Scientist: The target is a Pasteurellaceae PHD domain protein, the antitoxin component of a toxin-antitoxin system.

Target sequence: MNTEIENIIHQLQKSEKILVKQGNIIRTELEKNELMALFNAALSSDNSIHLDEKDLKYVSEMKNLKSYDIRIETWKNDKELAHQLSLVFQEIRRYQHLFCHITVSLGFSLAEYCTVTDWVRLLMSDDGDFCFGMKFERDENFALKLFILAGYEL

Starting minibinder: SIPDYTFRDIEDYATDLLDNEGEDAALEYLDELRDGADNAKTDKEKAAYRIAFSIVKLLVKRRRAQ

Co-folded model of the target and the binder:
């Protein structure tokens, strides 16, 4: 697990920590220890929807790998959530494989979940696929967190 | 059309099921949820079934570990 994750981190072309707070987007690069923590959280057996090493390996075999740690603090409704997601980056319908892990409060709704998955699908090519894992955060004030490992061919 | 439930609503239902009807009822419900997801007509409906399945399965696992 850790050795495979370390190999993936060495393969990454770009890794970014993207914070969306009250209409502002703050981008920072992710450190190795932050990436290790995100991968371990995504693969944890304590998640409500579990991702495993097969899901990770599938994406990691792409020639170009990028990772993102996205945090959206607040939104008023599904439309605003979709808008905030659209501001994060502009690479639409490019990726062939996504490994996605979402962390949300129990106050998150099915409509908001579909908004996120609709947005993820917009990032992908027509023939692309993705896997999606989920963890609930019990803190009711918890923001949306989305960790993505994205792969594509050129 | 499925009402727009929160994840708390789903977890509360699953917890009540286990508390009031027990594990055998929960296992039957897991089968129904899997079938519902397989036959779902919309992405929202499919998501509802998959999320509910995951919550019930985790709760059963936790109860067995007690």
């Amino acid at each position: 697990m850790n050795t495979e994750i370390e190999n993936i981190i060495h393969q990454l072309q770009k890794s970014e920590k993207i914070l969306v707070k009250q209409g502002n987007i703050i981008r920072t690069e992710l450190e190795k220890n932050e990436l290790m923590a995100l991968f371990n959280a995504a693969l944890s057996s304590d998640n409500s929807i579990h991702l495993d090493e097969k899901d990770l390996k599938y994406v990691s075999e792409m020639k170009n790998l990028k990772s993102y740690d996205i945090r959206i603090e607040t939104w008023k409704n599904d439309k605003e959530l979709a808008h905030q997601l659209s501001l994060v980056f502009q690479e639409i319908r490019r990726y062939q494989h996504l490994f996605c892990h979402i962390t949300v409060s129990l106050g998150f709704s099915l409509a908001e979940y579909c908004t996120v998955t609709d947005w993820v699908r917009l990032l992908m090519s027509d023939d692309g696929d993705f896997c999606f894992g989920m963890k609930f955060e019990r803190d009711e004030n918890f923001a949306l967190k989305l960790f993505i490992l994205a792969g594509y061919e050129l | 059309s499925i009402p727009d439930y929160t994840f708390r609503d789903i977890e509360d239902y699953a917890t009540d099921l286990l508390d009031n009807e027990g594990e055998d009822a929960a296992l039957e419900y897991l089968d129904e949820l899997r079938d519902g997801a397989d036959n779902a007509k919309t992405d929202k409906e499919k998501a509802a079934y998959r999320i509910a399945f995951s919550i019930v399965k985790l709760l059963v696992k936790r109860r067995r570990a007690q």

All structures and outcomes here are computed rather than measured, so real binding may differ.

What does E11Q do to the binder?

Colleague: It is predicted to be harmful. Binder Glu11 rests against target Leu106 and forms a salt bridge with target Arg138. Neutral glutamine cannot keep that charge pairing, which may be why the mutant has no reliable placement.

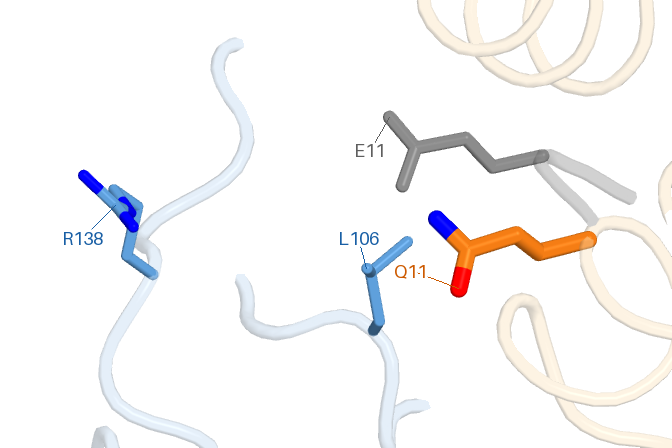
E11Q, with the old side chain gray, the new one orange, and target Leu106 and Arg138 blue. Here and below, any dashes link polar atoms that lie close in one sampled model; the text goes by what most predictions agree on, which may be fewer bonds.

Scientist: And I51L, in the binder's third helix?

Colleague: It underperforms in silico. Ile51 nestles against target Tyr113 and Met134, whereas leucine leaves the docking uncertain. Both are hydrophobic, so shape probably matters.

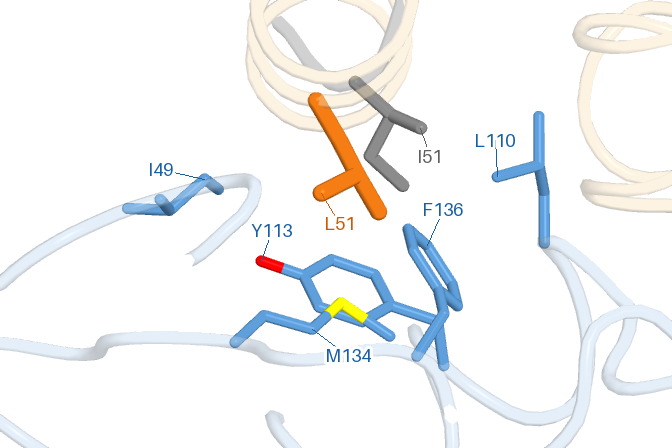
I51L beside target Tyr113, Met134 and Phe136.

Scientist: What about D4V?

Colleague: It is expected to be a weaker binder. Asp4, in the binder's opening loop, hydrogen-bonds to the backbone of target Leu110 and Ala111. Valine's side chain cannot do this, and no dependable binding mode emerges.

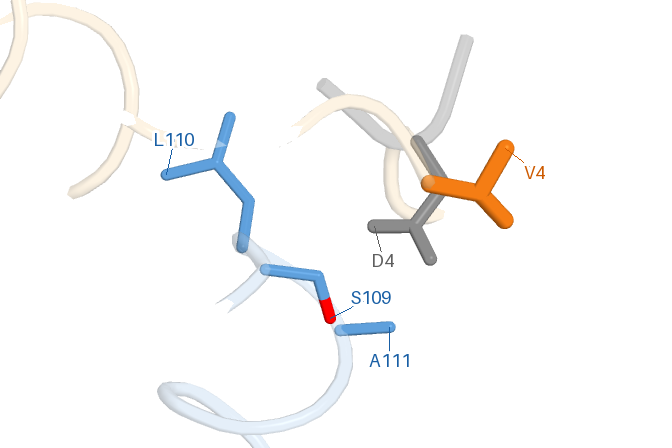
D4V near target Ser109, Leu110 and Ala111.

Scientist: How does A47E fare?

Colleague: It is predicted to diminish binding. In the third helix, glutamate keeps alanine's contact with target Tyr113, adding a hydrogen bond to it and a salt bridge to target Arg121. However, binder Ser54 loses its bond to the backbone of target Ser48, so the gains may come at a cost elsewhere.

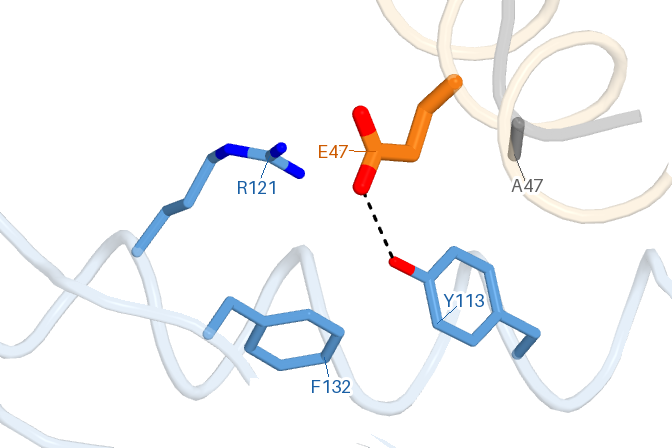
A47E with target Tyr113, Arg121 and Phe132.

Scientist: And I51R?

Colleague: It underperforms badly in silico, with no trustworthy placement. Burying a long, charged side chain where isoleucine meets target Tyr113 and Met134 is probably costly.

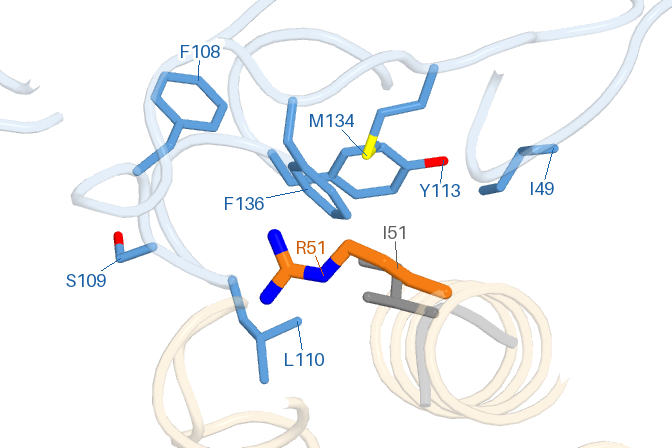
I51R laid onto the parent's pose, near target Leu110, Tyr113 and Met134.

Scientist: What does P3K do?

Colleague: It is predicted to boost binding greatly, and this mutant becomes the parent sequence. Pro3, in the opening loop, only grazes target Leu110. Lys3 makes backbone-to-backbone hydrogen bonds with target Leu110 and Ala111 and leans on the latter. Unlike proline, lysine has a backbone NH and greater flexibility, which plausibly allow this pairing. Elsewhere, binder Thr6 gains contact with target Phe108 and binder Arg62 bonds to target Asp46, though some contacts disappear, including binder Ser54's bond to target Ser48.

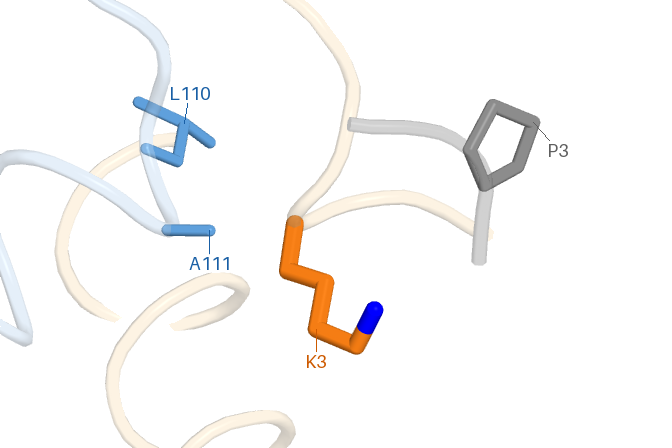
P3K by target Leu110 and Ala111, with the old binder laid onto the new pose.

Scientist: What about Y5S, in the same loop?

Colleague: It is expected to be a much weaker binder. Tyr5 pairs its backbone with target Leu110, but serine makes no lasting contact. The binder shifts, its Lys3 loses the bond to Leu110, and its Phe7 leaves target Val104. The tyrosine ring may help hold the loop in shape.

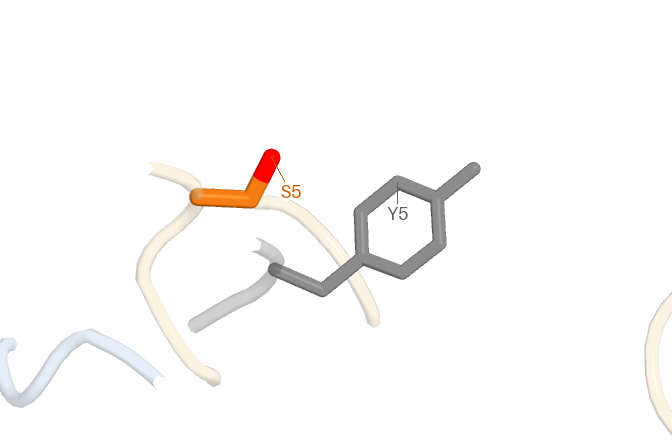
Y5S, with no target residue close enough to draw.

Scientist: And F7Y, in the first helix?

Colleague: It is predicted to be very harmful. Binder Phe7 sits in a largely hydrophobic pocket. Tyrosine retains target Val104, Leu110, Met134 and Phe136, plus a backbone bond to Phe108, but loses packing against Leu106, Phe108, Ser109 and Tyr113. The pocket seems poorly suited to an extra hydroxyl.

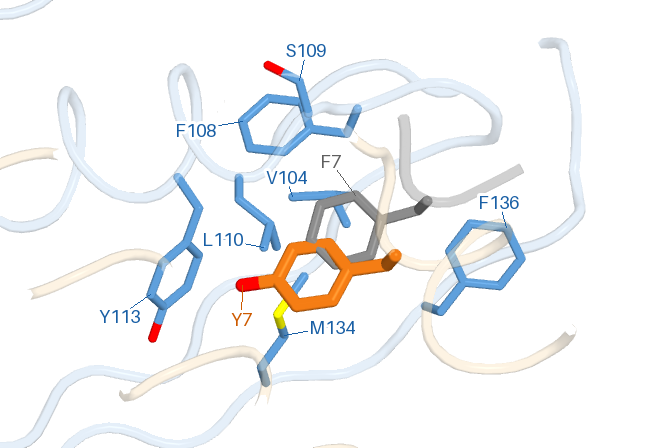
F7Y among target Val104, Leu110, Met134 and Phe136.

Scientist: How does K3E compare?

Colleague: It is predicted to be harmless but no improvement, so the parent sequence keeps Lys3. Glutamate makes the same backbone bonds with target Leu110 and Ala111. Tolerance of either charge suggests that the earlier gain comes from removing proline.

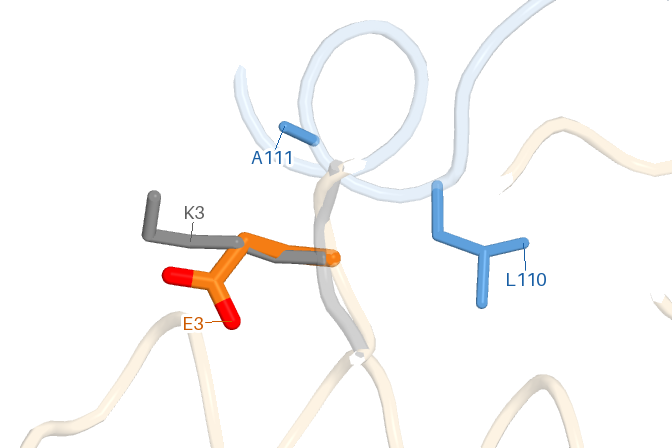
K3E alongside target Leu110 and Ala111.

Scientist: What happens with F7K?

Colleague: It is predicted to diminish binding sharply. Phenylalanine's extensive packing gives way to an uncertain docking, presumably because lysine lacks the ring and brings charge into a nonpolar pocket.

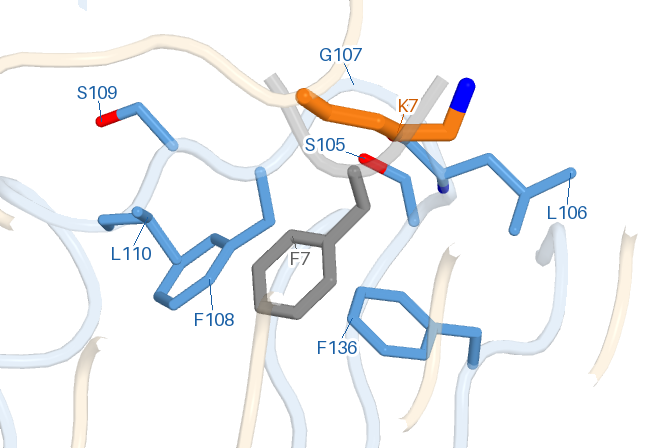
F7K with target Leu106, Phe108, Leu110 and Phe136.

Scientist: And A52I, in the third helix?

Colleague: This mutant underperforms in silico. Ala52 only brushes target Leu110, while isoleucine presses against it. Binder Ala48 loses its own contact with that leucine, suggesting crowding. A new salt bridge from binder Lys44 to target Asp118 does not compensate.

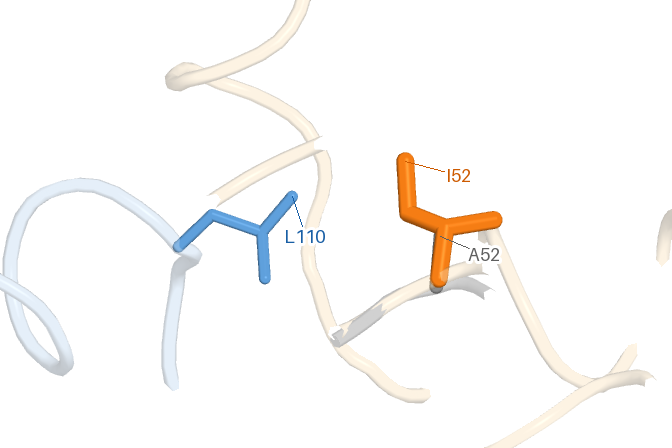
A52I next to target Leu110.

Scientist: What about I2K?

Colleague: This replacement is predicted to be very harmful. Binder Ile2 hardly reaches target Leu110, and lysine finds no stable partner. Binder Lys3 loses its backbone bonds to target Leu110 and Ala111, although binder Asp4 gains bonds to target Ser109 and Ala111. Isoleucine may help position the loop.

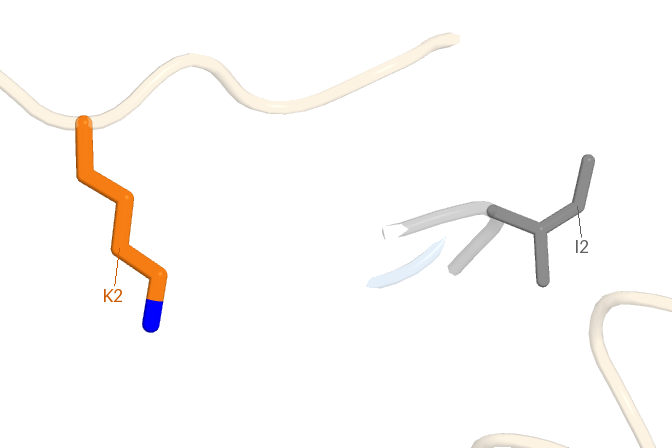
I2K, with the old binder laid onto the new pose and no target residue near enough to draw.

Scientist: How does E11Y fare?

Colleague: It outperforms in silico and joins P3K in the parent sequence. In the first helix, tyrosine keeps glutamate's contact with target Phe136 and swaps the salt bridge to target Arg138 for a hydrogen bond. Binder Ser54 and Ile55 gain bonds to target Ser48, while binder Arg62 loses its bond to target Asp46. A ring with a polar tip may suit both Phe136 and Arg138, whereas glutamine, tried on the starting sequence, drops the charge without supplying a ring.

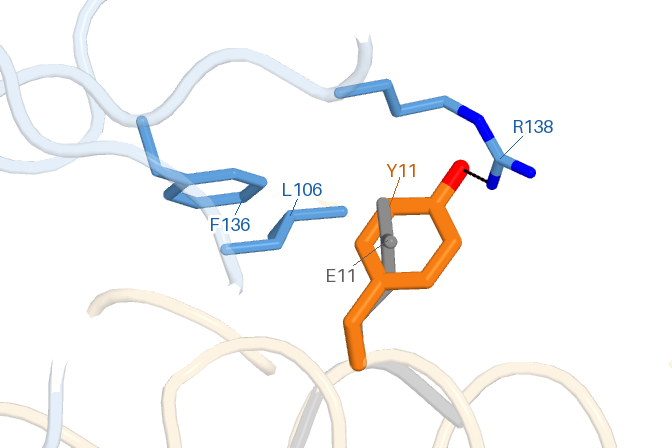
E11Y beside target Leu106, Phe136 and Arg138.

Scientist: And R8A, in the same helix?

Colleague: It is expected to be a much weaker binder. Alanine preserves arginine's backbone bond and packing with target Leu106. Yet hydrogen bonds vanish from binder Tyr11 to target Arg138 and from binder Lys61 to target Ser45, even as binder Lys44 gains a salt bridge to target Asp118. Arginine may support the interface indirectly.

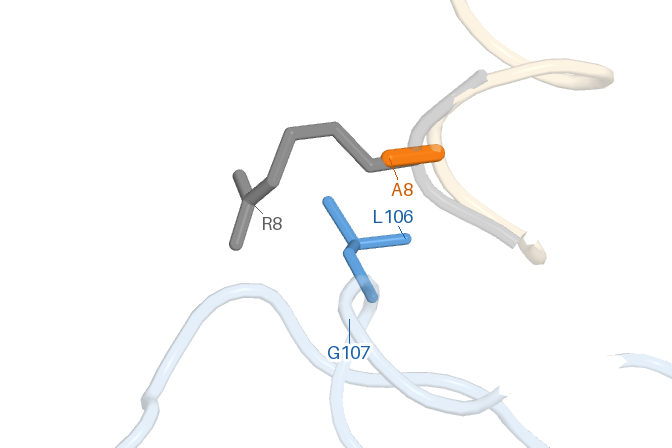
R8A near target Leu106 and Gly107.

Scientist: What does R8K do?

Colleague: It is predicted to be harmful, though less so than alanine. Lysine keeps the charge and the same interactions with target Leu106, so the contacts do not explain the decline.

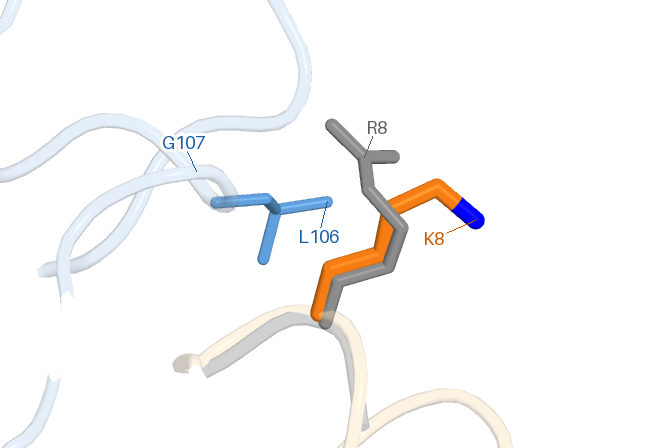
R8K near target Leu106 and Gly107.

Scientist: And I51E?

Colleague: It underperforms severely in silico. Binder Ile51 lies against target Tyr113, and with glutamate no convincing complex forms. As with arginine, charge probably suits this hydrophobic patch poorly.

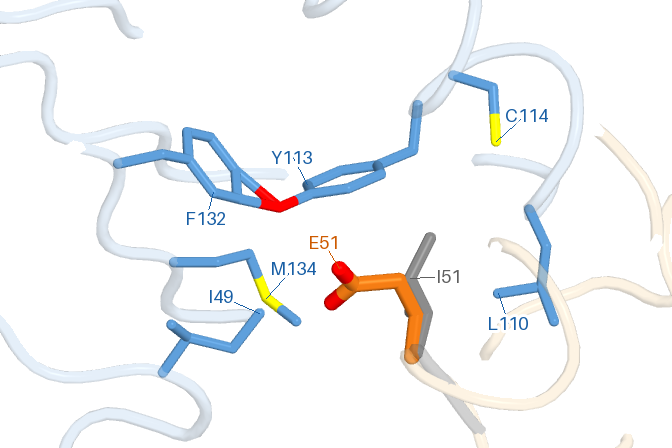
I51E laid onto the parent's pose, near target Leu110, Tyr113 and Met134.

Scientist: Which design is best overall?

Colleague: P3K/E11Y, which has a confidently modelled interface and is expected to be a much stronger binder than the start.

Its sequence is: SIKDYTFRDIYDYATDLLDNEGEDAALEYLDELRDGADNAKTDKEKAAYRIAFSIVKLLVKRRRAQ

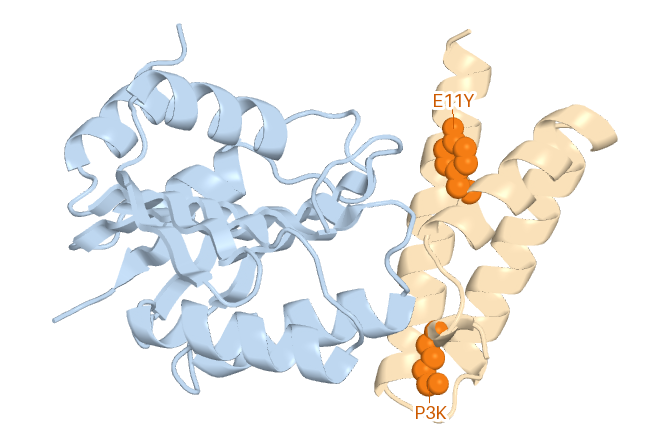
The final complex, with the target pale blue, the binder pale orange, and the P3K/E11Y side chains as orange spheres.

Scientist: What does this target want from a binder?

Colleague: The predictions favor a hydrophobic center bordered by backbone hydrogen bonds. Binder Phe7 fills the pocket, and Ile51 covers target Tyr113. Charge is strongly disfavored at both positions, and even the similar Tyr7 and Leu51 fall short.

The binder's opening loop pairs with target Leu110 and Ala111. It does best with lysine or glutamate instead of proline at position 3, and with Ile2, Asp4 and Tyr5 retained. In the first helix, the predictions prefer arginine at position 8, beside target Leu106, and tyrosine at position 11, reaching target Phe136 and Arg138. At binder positions 47 and 52, they favor keeping alanine over glutamate and isoleucine respectively, whose new contacts come with losses elsewhere.